Researcher: The target is a DUF4440 domain-containing protein from Actinomycetes, and the binder is a nanobody.

Target sequence: MTQAQELDIDAIKATISELENKRYTAIVDGDLDTFASCCHPNLVYTHSDGSRDTVDSYLNKVTSGFYVYHRIDHPTEDILVSGDTAIVVGEMNASITANGNEKELVNNSIAVWVKENDQWLLLAYQPTPRPSH

Starting nanobody: QVQLVESGGGLVQAGGSLRLSCAASGSIFNIAFMGWYRQAPGKERELVAAITIRGSTTYYADSVKGRFTISRDNAKNTVYLQMNSLKPEDTAVYYCAAREKGRAPQYWGQGTQVTVSS

Predicted starting complex, target first:
């Protein structure tokens, strides 16, 4: 790997880290047009209980108050870049209300970003609850 | 402190239209969603429609889809509910509500009566 290739990968990781911050901040803030702008139209959004949403069905649930995100901490462990794909390995730890029930989420997470037409878009998201030990 | 003031309720015959307004004032910087709830006698308050304050994302209850339209005027910090093809079942007190980011609804107007005669 050349030094120019390493700088390109580092720039991609910086961009993906900014987009991860952007999408999570947007959901907490209720800036749902910004969240949607980060999303691939074919996004598969998986929740920690195993249920799934599209962009449209997820945002409907946030707008109605079915999901309320009080706080999200999303530390990144690694960003794996392969061609036009970037995979965020990290955590998603949150205080939420889901369908009127307050919950604390403690998750490992995978987020998959793809570059299409010079734009990075979130294509898949899946958290997995960490064991309480 | 946030204050919400509703207007536009009244008596209308079935098939008619009304437009509700809700003006928000006070410490509104953190308001992320506004919406309309309604409560008929003997029933629980239910969410009718909601809108994000940033952008244009909306929600409608199934019972009002295609008949009601929520919109907002950012310059006036005002949200509107256009209610068309009204039915007697729409008779209720309509409440404006606001949510700060990351919270359930916490600010409420005093309500405006909508009565739909058959």
């Amino acid at each position: 790997m050349t030094q120019a290739q390493e700088l390109d990968i580092d720039a991609i990781k910086a961009t993906i880290s900014e987009l991860e911050n952007k999408r999570y901040t947007a959901i907490v803030d209720g800036d749902l047009d910004t969240f949607a702008s980060c999303c691939h139209p074919n996004l598969v959004y998986t929740h920690s209980d195993g249920s799934r949403d599209t962009v449209d069905s997820y945002l409907n649930k946030v707008t109605s108050g079915f999901y309320v995100y009080h706080r999200i901490d999303h530390p990144t462990e690694d960003i794996l870049v392969s061609g036009d794909t970037a995979i965020v390995v990290g955590e998603m730890n949150a205080s939420i209300t889901a369908n009127g029930n307050e919950k604390e989420l403690v998750n490992n997470s995978i987020a998959v970003w793809v570059k299409e037409n010079d734009q990075w878009l979130l294509l898949a998201y899946q958290p997995t609850p960490r064991p309480s030990h | 402190q946030v204050q919400l003031v509703e207007s536009g309720g009244g008596l209308v015959q079935a098939g008619g239209s009304l437009r509700l307004s809700c003006a928000a004032s006070g410490s509104i910087f953190n308001i992320a969603f506004m919406g309309w709830y309604r409560q008929a006698p003997g029933k629980e308050r239910e969410l009718v429609a909601a809108i994000t304050i940033r952008g244009s994302t909306t929600y409608y209850a199934d019972s009002v889809k295609g008949r009601f339209t929520i919109s907002r005027d950012n310059a006036k910090n005002t949200v509107y509910l256009q209610m068309n093809s009204l039915k007697p079942e729409d008779t209720a007190v309509y409440y404006c509500a606001a949510r700060e980011k990351g919270r359930a609804p916490q600010y409420w107007g005093q309500g405006t009566q909508v009565t739909v005669s058959s």

Where is the binding site?

Modeller: It spans target helix and loop residues Val28 to Asp33 and most of Leu59 to Gly65, beside strands carrying Val68 to His70 and Thr97. Numbering is sequential along each chain, with no antibody scheme. All structures and binding effects here are computed estimates, plausible but unmeasured. Each trial mutates the parent sequence, meaning the best nanobody so far.

Researcher: In CDR1, Phe29 and Asn30 have no steady target contact, while CDR2's Thr57 touches target Leu32 and hydrogen-bonds to Asp33. Are F29S, N30G and T57S tolerated without loss of affinity?

Modeller: Yes, and predicted affinity even improves, so all three are kept. Ser57 still meets target Leu32 but loses the hydrogen bond. The contacts don't explain the gain, and no single mutation can take credit.

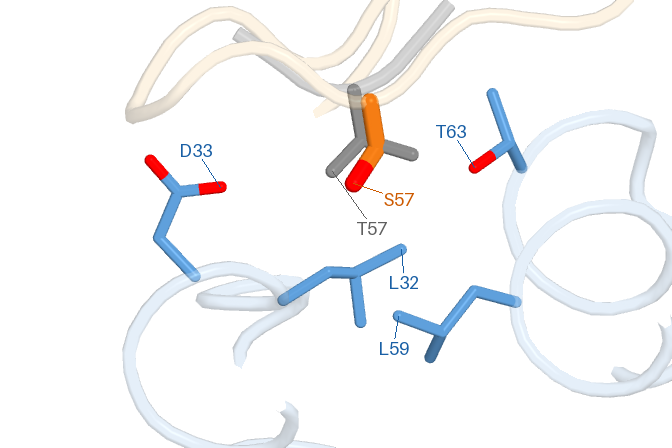
T57S, with the old side chain gray, the new one orange, and target Leu32, Asp33, Leu59 and Thr63 blue. Here and below, any dashes link polar atoms that lie close in one sampled model; a bond that most other predictions lack is treated as absent in the text.

Researcher: Gly55 in CDR2 makes no lasting target contact. What would you expect from G55S?

Modeller: Expect much weaker binding, so Gly55 stays. No reliable complex emerges. Glycine may allow a loop turn that serine strains.

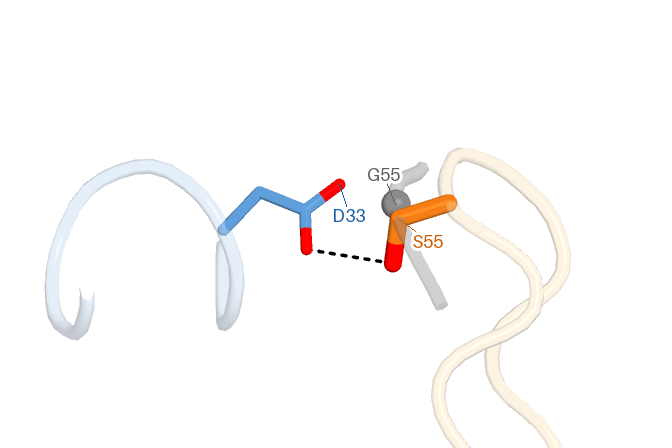
G55S beside target Asp33.

Researcher: The backbone of CDR3's Gly102 hydrogen-bonds to target His70. What does G102P do to affinity?

Modeller: It reduces predicted affinity sharply and is dropped. The binding position becomes uncertain. Proline restricts the backbone and lacks an amide hydrogen, either of which could spoil this close approach.

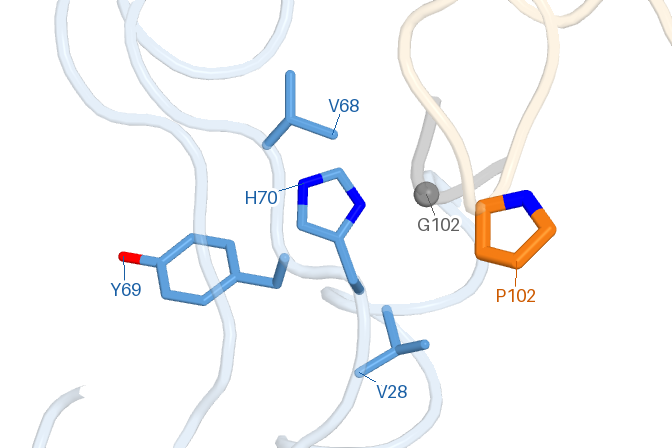
G102P with target Val28, Val68, Tyr69 and His70.

Researcher: CDR2's Tyr59 rests against target Asn60, Thr63 and Ser64, and CDR3's Arg103 grazes target Val68. After Y59D and R103N, how well does the nanobody bind?

Modeller: Far less well in the prediction, with no dependable placement, so neither is kept. Aspartate probably cannot replace the ring's broad surface, though R103N may contribute.

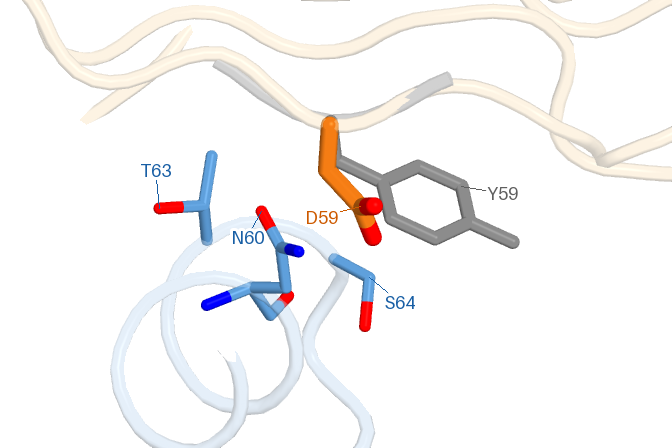
Y59D overlaid on the earlier pose, with target Asn60, Thr63 and Ser64.

Researcher: In CDR2, Ala50 sits against target Thr63, which the binder's Ile51 only brushes. Are A50H and I51N tolerated?

Modeller: No, much of the predicted affinity is lost, and the parent sequence stands. No convincing fit appears. Histidine may crowd target Thr63, or asparagine may undermine the loop's hydrophobic support.

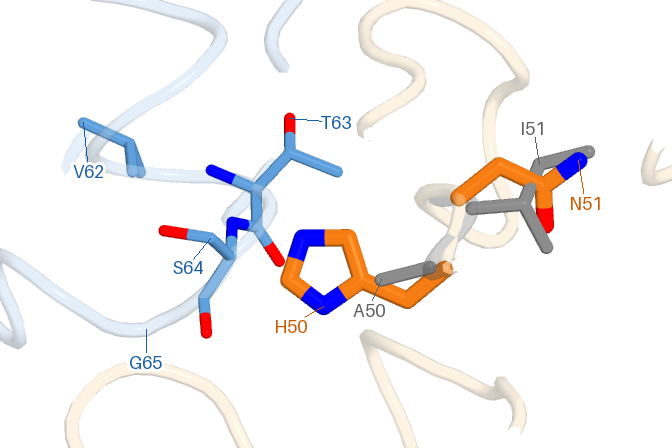
A50H and I51N overlaid on the earlier pose, with target Val62 to Gly65.

Researcher: CDR1's Ile28 has no stable target contact, and CDR2's Thr52 leans on target Leu32. What would you expect from I28T with T52S?

Modeller: Expect stronger binding, probably, and both carry forward. Ser52 gives up target Leu32 and only skims Gly30 and Thr63. A smaller side chain might let its neighbours settle, but I28T could equally be responsible.

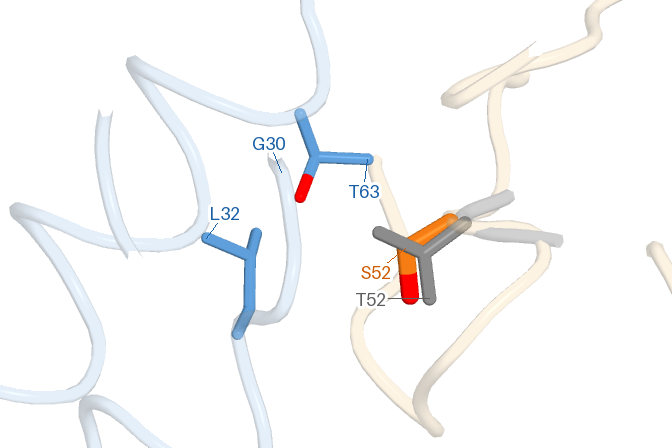
T52S with target Gly30, Leu32 and Thr63.

Researcher: CDR2's Thr58 grazes target Asn60 and Thr63, binder Tyr59 covers target Thr63 and Ser64, and CDR3's Arg99 hydrogen-bonds to the target backbone at Val62 and Thr63. What do T58H, Y59T and R99Y do to affinity?

Modeller: They greatly reduce predicted affinity and are discarded. The complex is unresolved. Arginine suits exposed backbone carbonyls, so losing it may hurt, as may losing the ring at binder position 59.

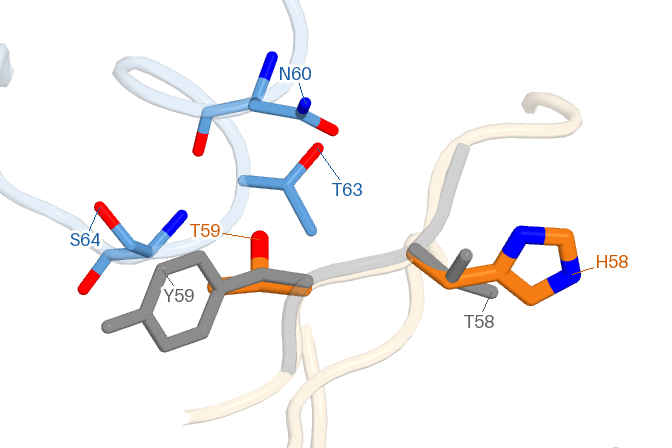
Y59T and T58H overlaid on the earlier pose, with target Asn60, Thr63 and Ser64.

Researcher: CDR1's Ala32 brushes target Asp29 and Gly30. How well does the nanobody bind after A32D, Y59N and G102L, which also replace the ring on target Thr63 and the glycine bonded to target His70?

Modeller: Far less well, by prediction, so none is retained. It finds no trustworthy orientation. The new aspartate could be repelled by target Asp29, but either other mutation might suffice.

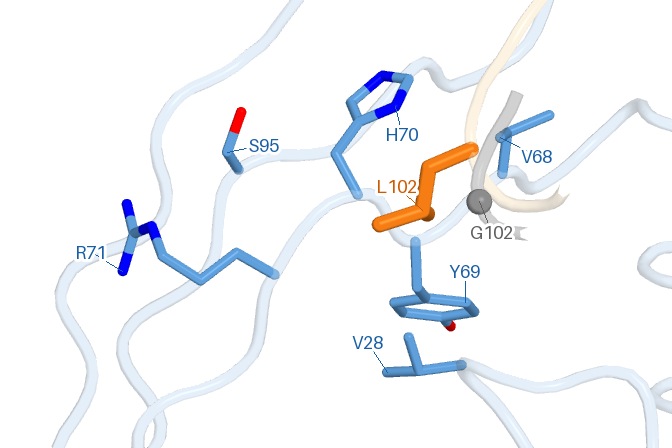
G102L overlaid on the earlier pose, with target Val28, Val68 to Arg71 and Ser95.

Researcher: CDR2's Arg54 forms a salt bridge with target Asp31, and binder Tyr59 lies over target Thr63 and Ser64. Are R54E and Y59N tolerated?

Modeller: No, computed affinity falls steeply, and both are dropped. No clear binding mode remains. Glutamate would face a like charge, plausibly compounding the loss of the ring.

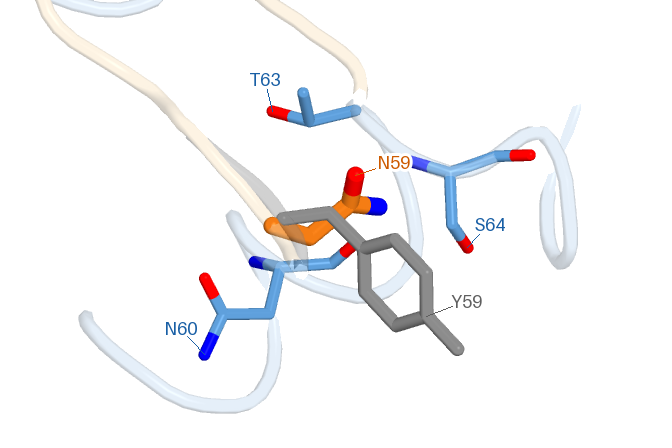
Y59N overlaid on the earlier pose, with target Asn60, Thr63 and Ser64.

Researcher: CDR2's Ser56 hydrogen-bonds to target Asp33 through backbone and side chain, while binder Ser57 and Gly102 meet target Leu32 and His70 respectively. What would you expect from S56R, S57D and G102L?

Modeller: Expect far weaker binding, leaving the parent sequence unchanged. The placement is unreliable. Possible causes include the lost hydroxyl, an acid near target Asp33, and bulk near target His70.

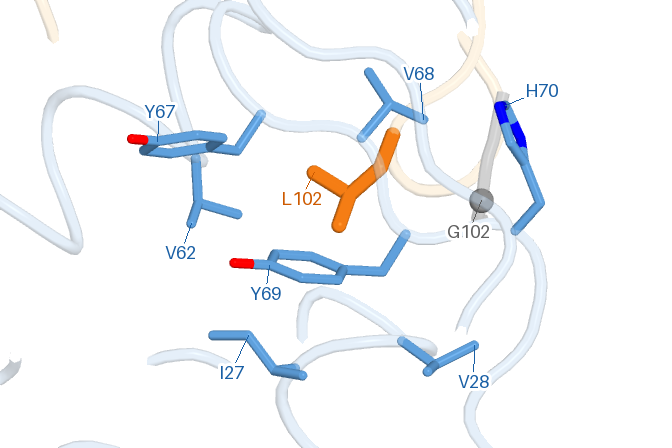
G102L overlaid on the earlier pose, with target residues including Val28, Val62, Val68 and His70.

Researcher: Binder Ser52 skims target Gly30 and Thr63, and binder Gly102 bonds to target His70. What do S52Y and G102M do to affinity?

Modeller: They lower predicted affinity severely, so neither stays. No credible complex forms, perhaps because both put large side chains where space is tight.

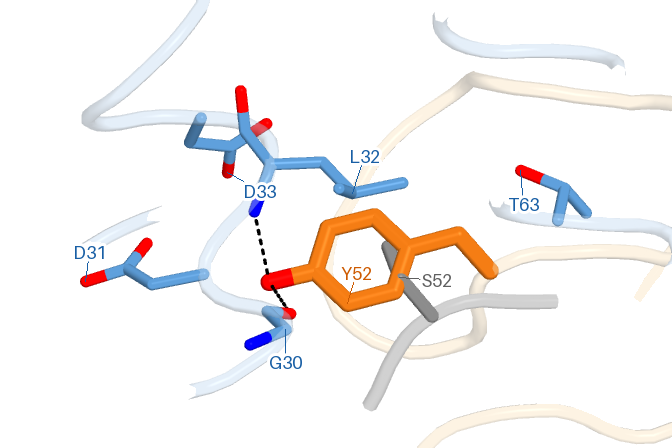
S52Y with target Gly30 to Asp33 and Thr63.

Researcher: CDR1's Phe33 nestles among target Gly30, Leu32, Val62 and Thr63, while binder Ser56 and Gly102 bond to target Asp33 and His70. After F33L, S56N and G102N, how is binding?

Modeller: It is predicted to be much poorer, and all three are set aside. The orientation is uncertain. Leucine may underfill the ring's space, although its effect isn't isolated.

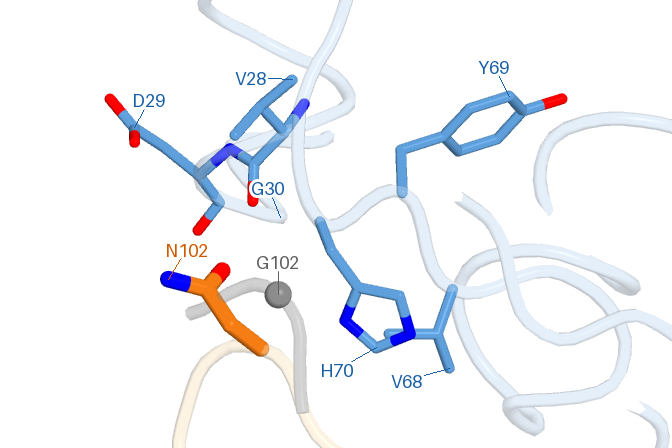
G102N with target Val28 to Gly30 and Val68 to His70.

Researcher: Pro105 in CDR3 has no persistent target contact. Is P105S tolerated without loss of affinity?

Modeller: Yes, and predicted affinity even improves greatly, so it joins the parent sequence. Ser105 makes no steady contact either, but binder Ala104 now reaches target Thr97. Removing proline's constraint may let CDR3 settle against the target's strands.

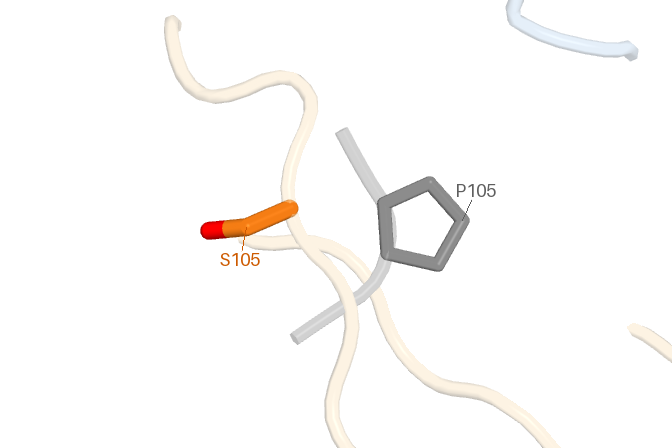
P105S, with no target residue close enough to draw.

Researcher: Binder Ser57 touches target Leu32, and binder Ala104 lies against target Val68 and Thr97. What would you expect from S57I and A104D?

Modeller: Expect much weaker binding, so neither is kept. Ile57 spreads across target Leu32, Asp33 and Leu59, and binder Tyr59 regains target Asn60, but binder Ser56 loses a hydrogen bond to target Asp33. The new Asp104 keeps alanine's contacts and hydrogen-bonds to target Thr97, yet sits near target Glu102. Repulsion and the lost bond may outweigh the added contacts.

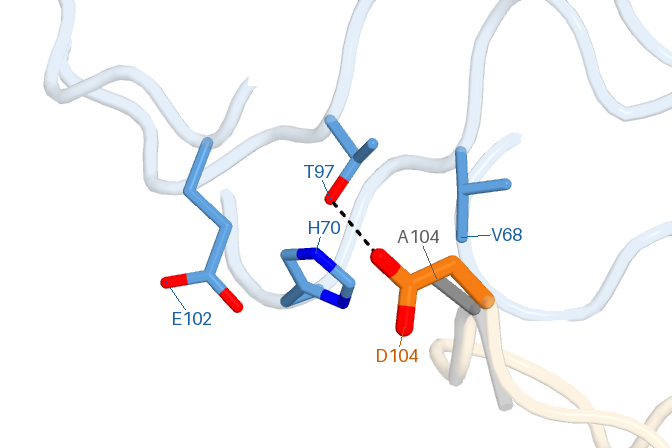
A104D with target Val68, His70, Thr97 and Glu102.

Researcher: Binder Phe33 sits by target Leu32 and Val62, binder Arg54 pairs with target Asp31, and binder Thr58 grazes target Asn60 and Thr63. What do F33Y, R54D and T58S do to affinity?

Modeller: They cut predicted affinity heavily and are discarded. No dependable fit emerges. Aspartate may repel target Asp31, and tyrosine's hydroxyl may not suit the largely nonpolar patch.

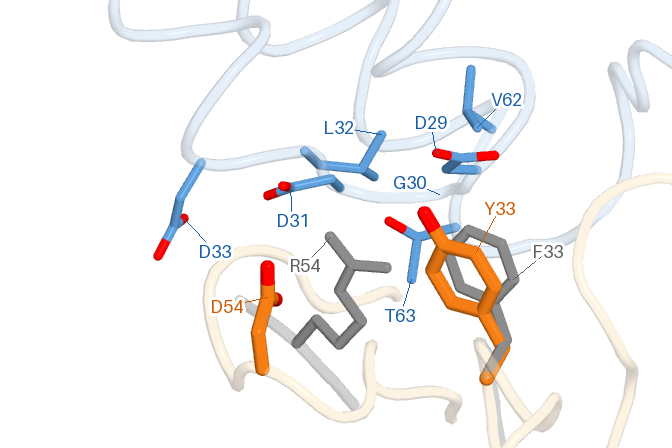
F33Y and R54D overlaid on the earlier pose, with target Asp29 to Asp33, Val62 and Thr63.

Researcher: With Phe33 spanning target Gly30, Leu32, Val62 and Thr63, how well does the nanobody bind after F33I alone?

Modeller: Far less well, as modelled, so phenylalanine stays. Ile33 reaches only target Thr63. Binder Arg99 loses its bond to that residue's backbone, and CDR3's Lys101 loses its salt bridge to target Asp29. Binder Ser52 gains contact with target Leu32, and binder Arg54 a hydrogen bond to target Thr34, without compensating. The ring seems both to fill the patch and to keep CDR3 aligned.

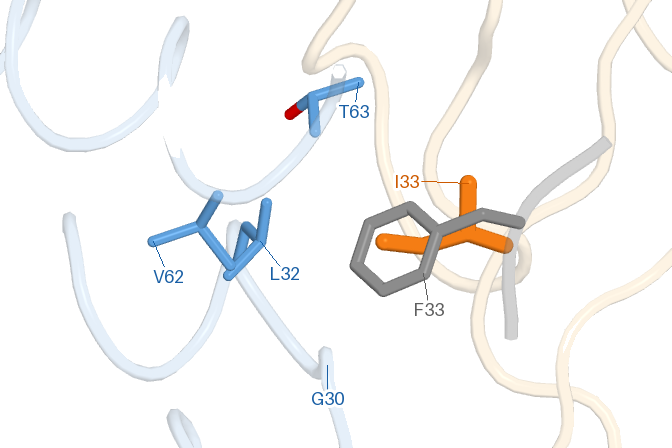
F33I with target Gly30, Leu32, Val62 and Thr63.

Researcher: Binder Arg99 bonds to the target backbone at Val62 and Thr63, and binder Gly102 now bonds to target Val28's backbone as well as His70. Are R99Q and G102L tolerated?

Modeller: No, predicted affinity drops sharply, and the parent sequence stands. The complex is poorly defined. Glutamine may be too short to reach, and leucine may push the loop away.

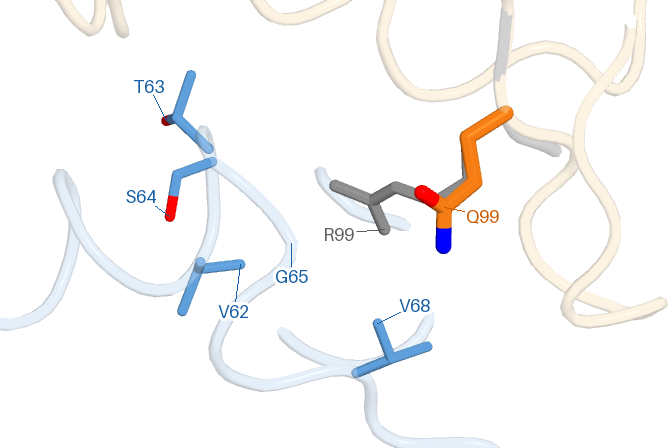
R99Q overlaid on the earlier pose, with target Val62 to Gly65 and Val68.

Researcher: Binder Arg54 pairs with target Asp31, binder Ser56 bonds to target Asp33, and binder Tyr59 covers target Thr63 and Ser64. What would you expect from R54Y, S56N and Y59N?

Modeller: Expect far weaker binding, so none carries forward. Tyr54 touches target Asp31 without a salt bridge and makes backbone-to-backbone bonds with target Leu32 and Asp33. The new Asn56 only brushes target Asp33, while the new Asn59 touches target Ser64 and bonds to target Asn60's backbone. Binder Ser52 gains target Leu32, and binder Ser57 bonds to target Leu59's backbone. These additions apparently cannot replace the charge pair, serine's bonds and the ring.

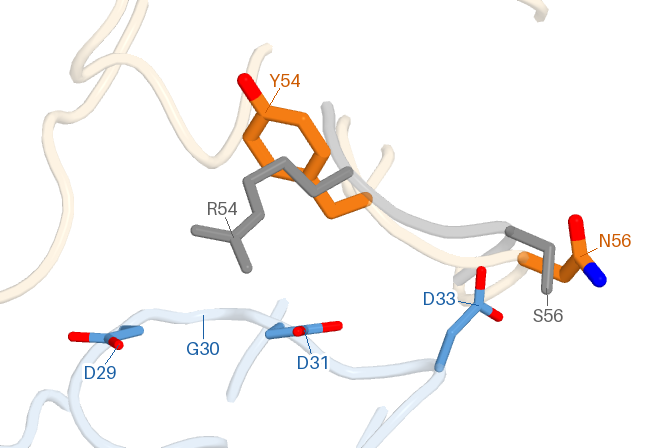
R54Y and S56N with target Asp29, Gly30, Asp31 and Asp33.

Researcher: Which design is best overall?

Modeller: The one carrying I28T, F29S, N30G, T52S, T57S and P105S. It is predicted to bind far better than the start, with a confidently modelled interface.

Final nanobody: QVQLVESGGGLVQAGGSLRLSCAASGSTSGIAFMGWYRQAPGKERELVAAISIRGSSTYYADSVKGRFTISRDNAKNTVYLQMNSLKPEDTAVYYCAAREKGRASQYWGQGTQVTVSS

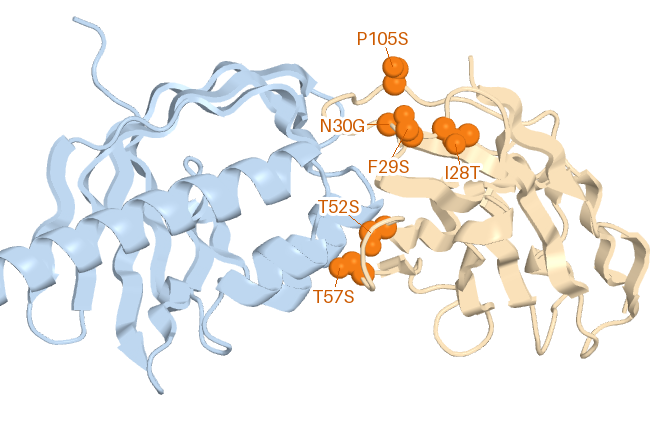
The whole final complex, with the target pale blue, the binder pale orange and side chains that differ from the start as orange spheres.

Researcher: What does this target want from a binder?

Modeller: The predictions favor a central phenylalanine at binder position 33, between target Leu32 and Val62, with binder Ala50, Tyr59 and framework Leu47 covering target Thr63 and Ser64. The target's acidic Asp29, Asp31 and Asp33 are met by binder Lys101, Arg54 and Ser56 respectively, suggesting positive charges and a small hydrogen-bond donor. In CDR3, they favor long Arg99 reaching the target backbone, small Gly102 and Ala104 lying close to the target, and serine over proline at 105.

The clearest things to avoid in the binder are isoleucine at 33, serine at 55 and proline at 102, each predicted to be very damaging alone. Combined mutations also argue, less directly, against acids at 54 or 104, bulk at 50, 52 or 102, and removing Tyr59. Extra contacts alone don't ensure better predicted binding, and residues with no steady target contact can matter greatly, probably through loop shape.